Target, 6-carboxy-5,6,7,8-tetrahydropterin synthase from Fastidiosibacteraceae: MIYRVEKYLDGFSTCFRQWNAEHSHCRFLHGYAISFRLHFAAKSLDQHNWVWDFGWLKDKNHTIDGMTAKEWFHYMFDHTVVLSQKDPALETFKALEQQGLLQLRTLPYFSCEGIAEFVLNTLNPLVQQHSDNRVTLFRVDVMENNKNLGAVEVDYAH

Starting nanobody and first baseline, numbered sequentially: QVQLQESGGGLVQAGGSLRLSCAASGSIYNLLITDWDRQAPGKQRELVATITNSGSTNYADSVKGRFTISRDNAKNTVYLQMNSLKPEDTAVYYCNALVKLSGDVLEEYWGQGTQVTVSS

In silico complex, binder last:
């Protein structure tokens, strides 16, 4: 028997741009209220008949860079500017951060798919480890607003 | 169709070693969680070792330090290296996997088992 649950997270105000979209308005800095849907699966339930205890998001014994998972989501995506590490204007944004005008975060590449991939690759190893390999995070959806969805699934054959 | 095929079982003297293989055949699939279980005659099946696609491993207390689980992503194969074998390790060993297929499909597969016999 395979059990599945989803966790929806919202309340993130994120600003960003797709620097290489030369002929699109997306090359300009812009923002969304972004949200996440985390998809978990397990072959068995825990001692409380749960797939996954979502209290894990606030668990101070299991951290990401010294933060709970909930704190990490807010650190990364709430009132932040998220850019590609390859953005040619990156030094300008670093200077604005040094002036206290924004909170800069960088990813290997930027898109909804890039955010979803980053979240999946950051969280899934911890979910698997903290559940003694009972639970896997196999998909992350990133919604830029109520109309757009980017998603990444675990797959060998990209 | 996905199939799990165990191999590498056999008869070995106490203190010896064996390496079990669990090969997934069919289309290329993502093995999310792969377990080795064992069942001795008259006993319940027990988890021996587990590995995930992120490389997370866990072991039953009775095999820690003697058994090592690993995976080869290129061959879609999971291994159980069993060292310092004891007569109480005698069992049928089963491979079990949670597999992600195309789309959002998850399935569980079992191998048919491979016999490991450890003589004193």
């Amino acid at each position: 028997m395979i059990y599945r649950v989803e966790k929806y997270l919202d309340g993130f105000s994120t600003c960003f741009r797709q620097w290489n979209a030369e002929h699109s308005h997306c090359r300009f800095l812009h923002g969304y209220a972004i949200s996440f849907r985390l998809h978990f699966a397990a072959k068995s339930l825990d001692q409380h008949n749960w797939v996954w205890d979502f209290g894990w998001l606030k668990d101070k014994n299991h951290t990401i860079d010294g933060m709970t998972a909930k704190e990490w989501f807010h650190y990364m995506f709430d009132h932040t500017v998220v850019l590609s590490q390859k953005d040619p204007a990156l030094e300008t944004f670093k200077a604005l951060e040094q002036q206290g005008l924004l909170q800069l975060r960088t990813l290997p590449y930027f898109s909804c798919e890039g955010i979803a991939e980053f979240v999946l690759n950051t969280l899934n190893p911890l979910v698997q480890q903290h559940s003694d390999n009972r639970v896997t995070l196999f998909r992350v959806d990133v919604m830029e607003n109520n109309k757009n969805l980017g998603a990444v699934e675990v797959d060998y054959a990209h | 169709q996905v199939q799990l095929q165990e191999s590498g079982g056999g008869l070995v003297q106490a203190g010896g070693s064996l390496r079990l293989s669990c090969a997934a055949s069919g289309s290329i699939y993502n093995l999310l969680i792969t377990d080795w279980d064992r069942q001795a005659p008259g006993k319940q099946r027990e988890l021996v070792a587990t590995i995930t696609n992120s490389g997370s491993t866990n072991y039953a207390d009775s095999v820690k330090g003697r058994f090592t689980i690993s995976r080869d992503n290129a061959k879609n194969t999971v291994y159980l290296q069993m060292n310092s074998l004891k007569p109480e390790d005698t069992a049928v060993y089963y491979c079990n996997a949670l597999v992600k297929l195309s789309g959002d499909v998850l399935e569980e597969y079992w191998g048919q088992g491979t016999q490991v016999t450890v003589s004193s």

Every structure and binding outcome here comes from a computed prediction, not a measurement.

## Variant 1

Problem: Binder Thr52 hydrogen-bonds to target Gln128, Leu106 rests on target Ile2, Arg4 and Phe138, and Glu108 meets target Lys43. How would affinity compare after T52V+L106F+E108D?

Solution: Predicted affinity is far lower. No reliable binding arrangement emerges, and no single swap can be blamed.

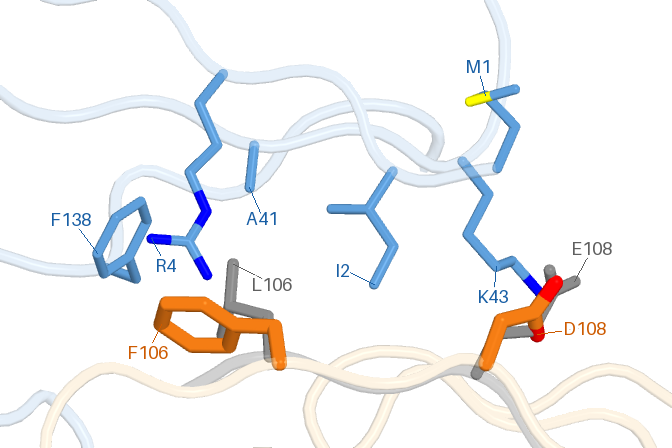
L106F+E108D near target Ile2, Lys43 and Phe138, with old side chains gray, new ones orange and target residues blue. Here and below, any dashes link polar atoms that lie close in one sampled model; some don't hold up in repeat predictions, and the text doesn't count them.

## Variant 2

Problem: Binder Asp104 in CDR3 forms a salt bridge with target Arg4 but sits near the target's like-charged Glu153. Does D104S damage the interface?

Solution: No, predicted binding holds, and the baseline stays. Serine keeps a backbone hydrogen bond to target Arg4 and bonds to target Arg139 and Glu153, perhaps offsetting the lost bridge.

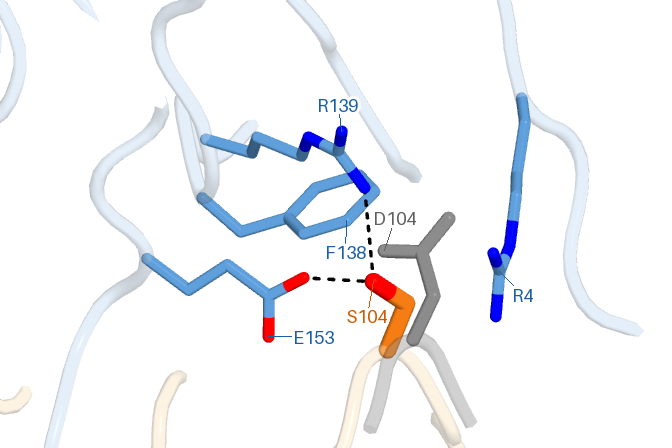
D104S beside target Arg4, Arg139 and Glu153.

## Variant 3

Problem: Binder Tyr29 in CDR1 makes no lasting target contact. Should Y29L boost binding?

Solution: No, expect little change, so tyrosine stays. Leucine only grazes target Ala157 and His158, probably burying too little surface to matter.

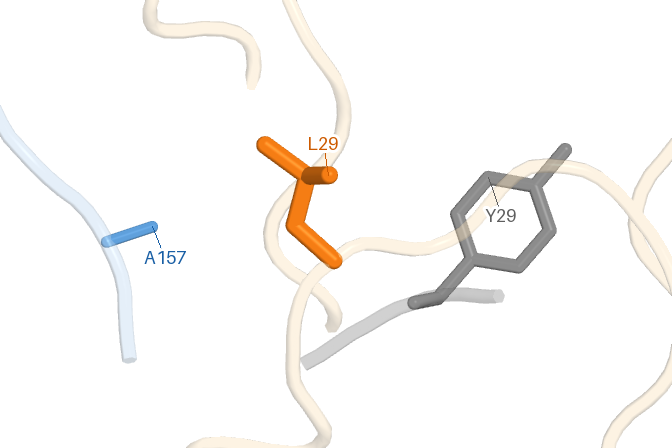
Y29L near target Ala157.

## Variant 4

Problem: Binder Leu32 lies against target Thr136, Asp35 pairs with target Lys43, and Leu106 covers target Ile2 and Phe138. Imagine L32Y+D35L+L106W: how does affinity compare?

Solution: Computed affinity falls sharply, with no dependable placement. Losing a salt bridge or adding bulky rings could each contribute.

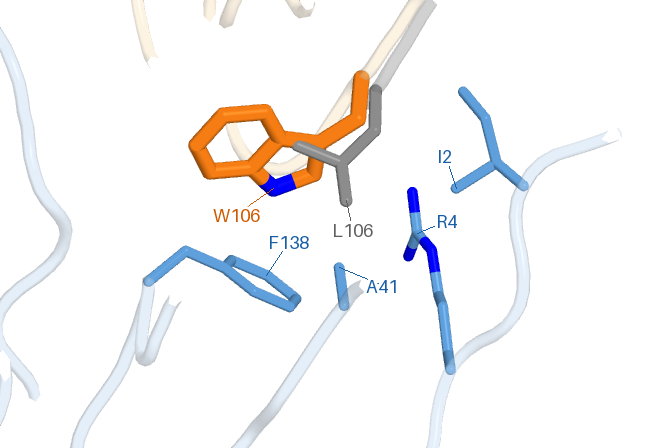
L106W overlaid on the baseline pose, near target Ile2, Arg4 and Phe138.

## Variant 5

Problem: Binder Thr52 in CDR2 nestles against target Gln128 and Asn133. Does T52W harm the interface?

Solution: Yes, predicted binding suffers badly, and the complex cannot be modelled confidently. Tryptophan is probably too large for this polar spot.

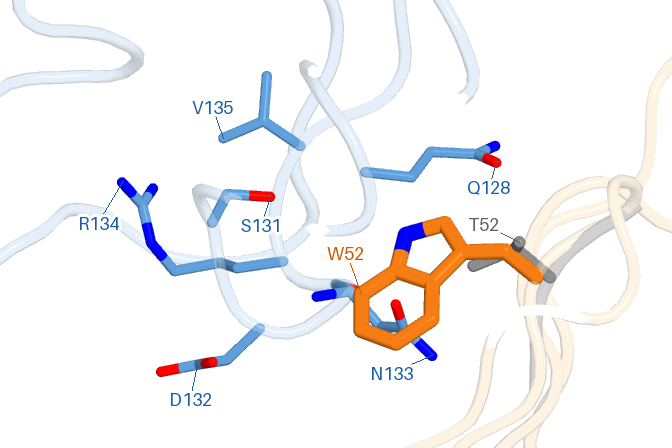
T52W overlaid on the baseline pose, near target Gln128 and Asn133.

## Variant 6

Problem: Binder Ile33 touches target Asn133 and Thr136, Thr52 bonds to target Gln128, and Leu98 contacts target Ile2 and Lys43. Should I33H+T52S+L98Y strengthen binding?

Solution: No, expect a steep decline, with no settled pose. Polar rings may fit poorly where aliphatic side chains sat, though no swap is isolated.

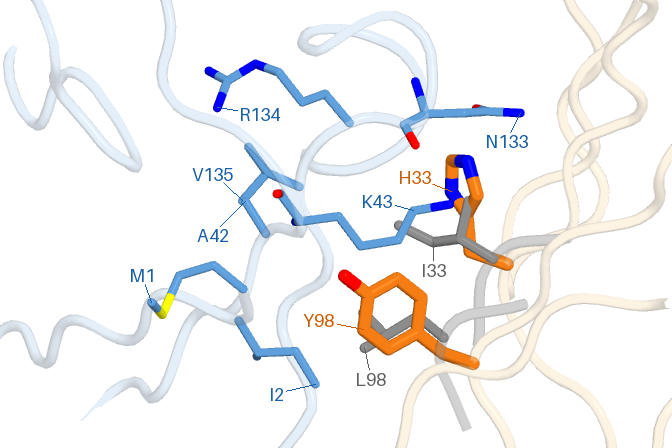
I33H+L98Y overlaid on the baseline pose, near target Ile2, Lys43 and Asn133.

## Variant 7

Problem: Binder Leu32 in CDR1 leans on target Thr136. With only L32K changed, how does affinity compare?

Solution: Modelled affinity is much lower, and the binder's position becomes uncertain. Lysine plausibly puts a charge where nonpolar packing is needed.

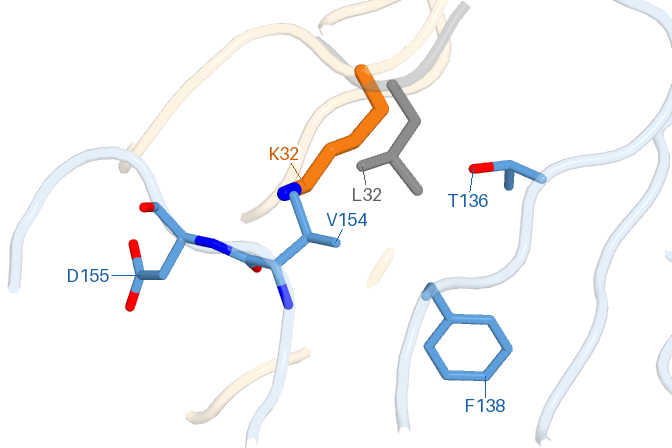
L32K overlaid on the baseline pose, near target Thr136 and Phe138.

## Variant 8

Problem: Binder Ile51 skims target Asn133, Ser54 contacts target Pro125 and Gln128, and Asn96 hydrogen-bonds to target Lys43. Does I51Q+S54Q+N96Y damage the interface?

Solution: Yes, predicted binding suffers greatly, and no trustworthy complex appears. Larger side chains at 54 and 96 might disrupt close hydrogen bonds.

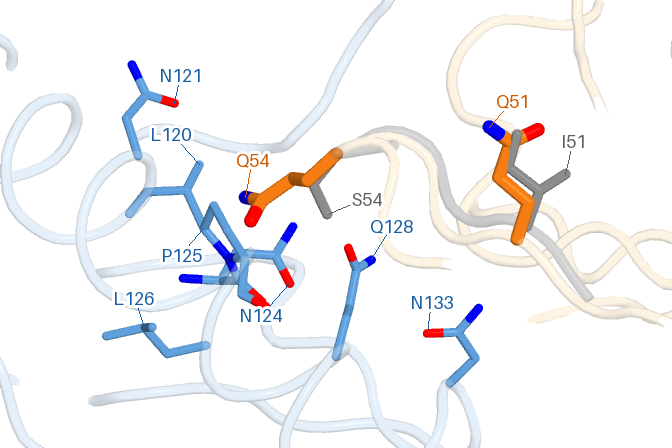
I51Q+S54Q overlaid on the baseline pose, near target Pro125, Gln128 and Asn133.

## Variant 9

Problem: Binder Gly103 has no steady partner, Asp104 pairs with target Arg4, and Val105 brushes that same arginine. Should G103R+D104N+V105E boost binding?

Solution: No, expect a decline. Arg103 meets target Asp155 and Asn104 bonds to target Arg139, while Glu105 remains peripheral. Losing the salt bridge at 104 may outweigh these gains.

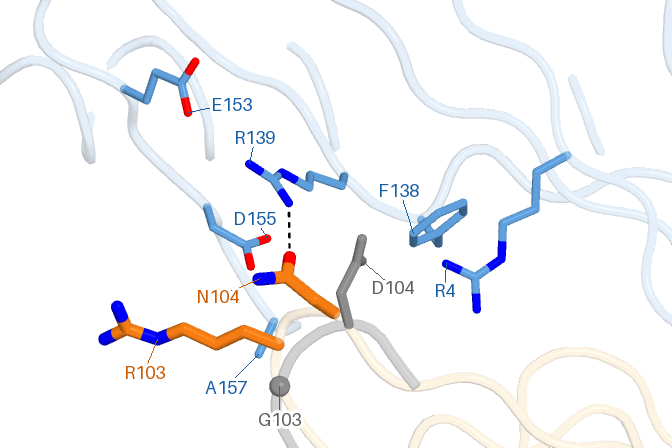
G103R+D104N near target Arg4, Arg139 and Asp155.

## Variant 10

Problem: Binder Thr52 hydrogen-bonds to Gln128 on a target helix. How would affinity compare with T52N alone?

Solution: Predicted affinity is lower. Asparagine adds a hydrogen bond to target Asn133, but binder Ser54 loses target Pro125 and Gln128, and binder Ile33 loses target Thr136. The extra bond apparently comes at its neighbors' expense.

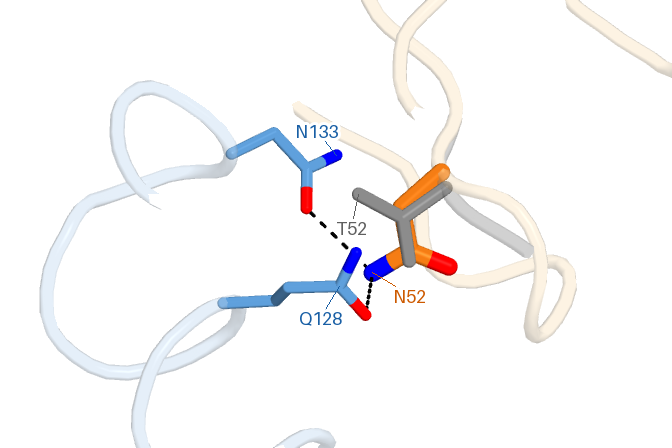
T52N beside target Gln128 and Asn133.

## Variant 11

Problem: Binder Ile33 and Thr50 both contact target Asn133, Thr50 through hydrogen bonds, while Leu106 meets target Ile2 and Phe138. Does I33M+T50P+L106I hurt binding?

Solution: Yes, computed binding suffers heavily, leaving no clear pose. One possible cause is proline, which lacks threonine's hydroxyl and backbone NH.

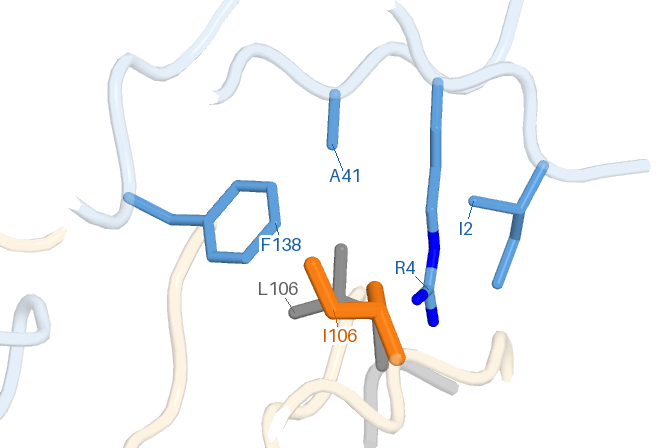
L106I near target Ile2, Arg4 and Phe138.

## Variant 12

Problem: Binder Leu32 sits against Thr136 on a target strand. Should L32I improve binding?

Solution: No, expect a large decline, with no reliable docking geometry. Since isoleucine and lysine both fare badly, leucine's shape seems to matter beyond its nonpolar character.

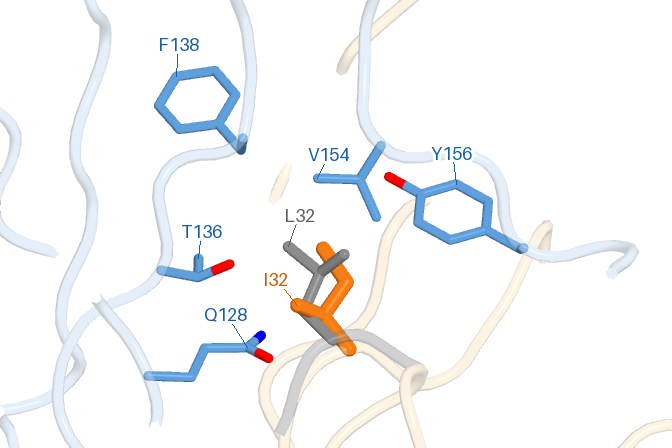
L32I near target Thr136 and Phe138.

## Variant 13

Problem: Binder Asp35 and Asp104 form salt bridges with target Lys43 and Arg4, respectively, and Leu106 touches target Phe138. Imagine D35N+D104V+L106T: where does affinity land?

Solution: It is predicted to land far lower, without a convincing complex. Removing two charges and shrinking a nonpolar contact may all cost something.

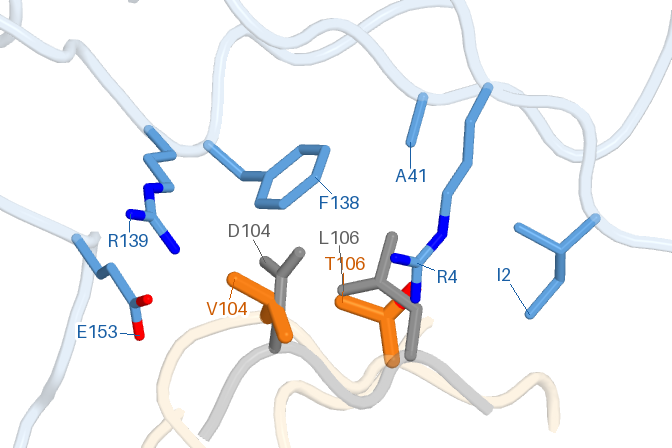
D104V+L106T overlaid on the baseline pose, near target Arg4, Phe138 and Arg139.

## Variant 14

Problem: Binder Gly103 in CDR3 has no consistent target contact. Does G103R alone damage the interface?

Solution: No, predicted binding benefits, and this becomes the baseline. Arg103 forms a salt bridge with target Asp155, and binder Lys100 bonds to the backbone of target Phe138. These gains likely outweigh repulsion from target Arg139 and binder Asn58's lost bond to target Asp132.

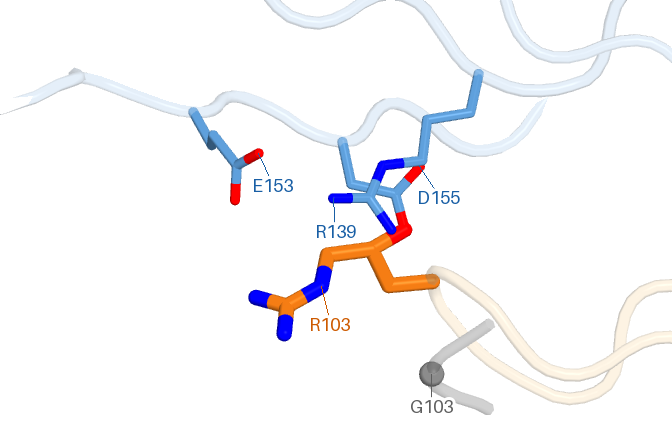
G103R near target Arg139, Glu153 and Asp155.

## Variant 15

Problem: Binder Leu106 rests on target Ile2, Arg4 and Phe138, Glu107 grazes target Ile2, and Glu108 meets target Lys43. Should L106R+E107L+E108L boost binding?

Solution: No, expect a sharp decline, with the placement unresolved. A more positive loop probably suits target Arg4 and Lys43 poorly.

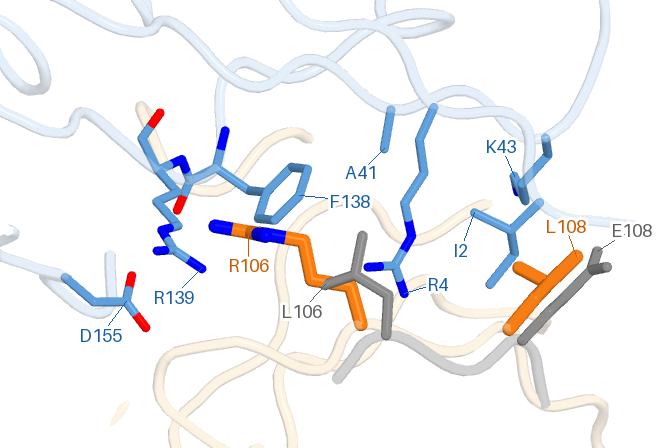
L106R+E108L overlaid on the baseline pose, near target Arg4, Lys43 and Phe138.

## Variant 16

Problem: In this baseline, binder Asp104 forms its salt bridge with target Arg139. How would affinity compare after D104N?

Solution: Modelled affinity is lower. The bridge becomes a hydrogen bond, and binder Ile33 and Thr50 lose contacts with target Asn133. Serine is tolerated in the starting design, so the charge may matter more with Arg103 next door.

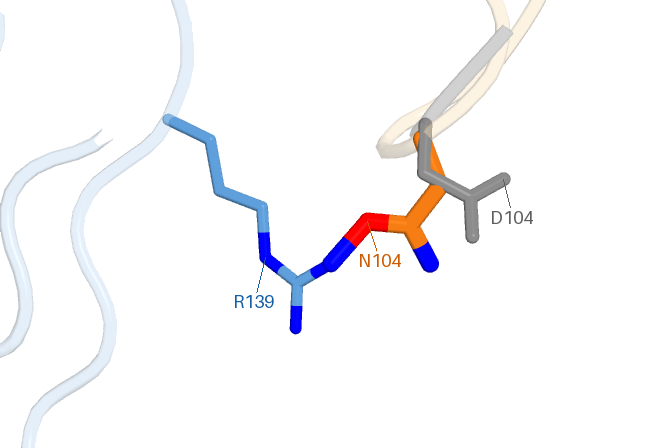
D104N beside target Arg139.

## Variant 17

Problem: Binder Tyr29 now brushes target Ala157, Asn30 has no stable partner, and Val105 skims target Arg4. Does Y29R+N30D+V105E harm the interface?

Solution: No, predicted binding improves, and all three swaps are kept. Arg29 forms salt bridges with target Glu153 and Asp155, Asp30 bonds to target His158, and Glu105 stays marginal. Binder Asn53 gains contacts with target Asn124, Tyr156 and His158, while Arg103 loses its bridge. Charge pairing plausibly helps, but no swap earns sole credit.

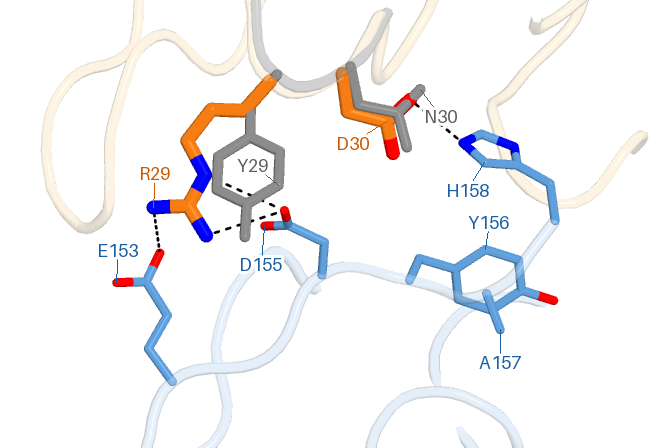
Y29R+N30D near target Glu153, Asp155 and His158.

## What this target wants

The best design by prediction carries Y29R+N30D+G103R+V105E: QVQLQESGGGLVQAGGSLRLSCAASGSIRDLLITDWDRQAPGKQRELVATITNSGSTNYADSVKGRFTISRDNAKNTVYLQMNSLKPEDTAVYYCNALVKLSRDELEEYWGQGTQVTVSS

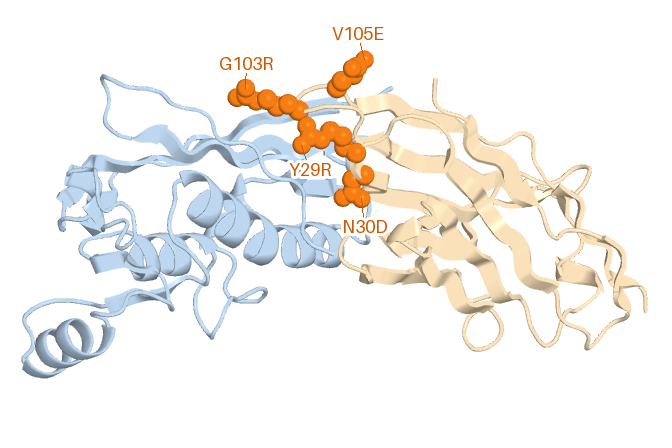
The final complex, with the target pale blue, the binder pale orange and changed side chains as orange spheres.

The predictions favor keeping the central contacts. Binder Leu32 fits against target Thr136 and Phe138, and small, polar Thr52 against target Gln128 and Asn133. Single swaps support both choices.

Contacts and combined swaps suggest, less firmly, keeping the binder's aliphatic Ile33, Leu98 and Leu106, its hydrogen-bonding Thr50, Ser54 and Asn96, and Asp35 opposite target Lys43.

The predicted gains come from positions that start with little contact. Arginine at binder 103 faces target Glu153 and Asp155, and does better beside Asp104 than Asn104. Binder Arg29 reaches the same acidic patch, though it is tested only together with Asp30 and Glu105.

The predictions argue against enlarging binder Thr52, replacing Leu32 even with its isomer, and probably adding positive charge near target Arg4 and Lys43.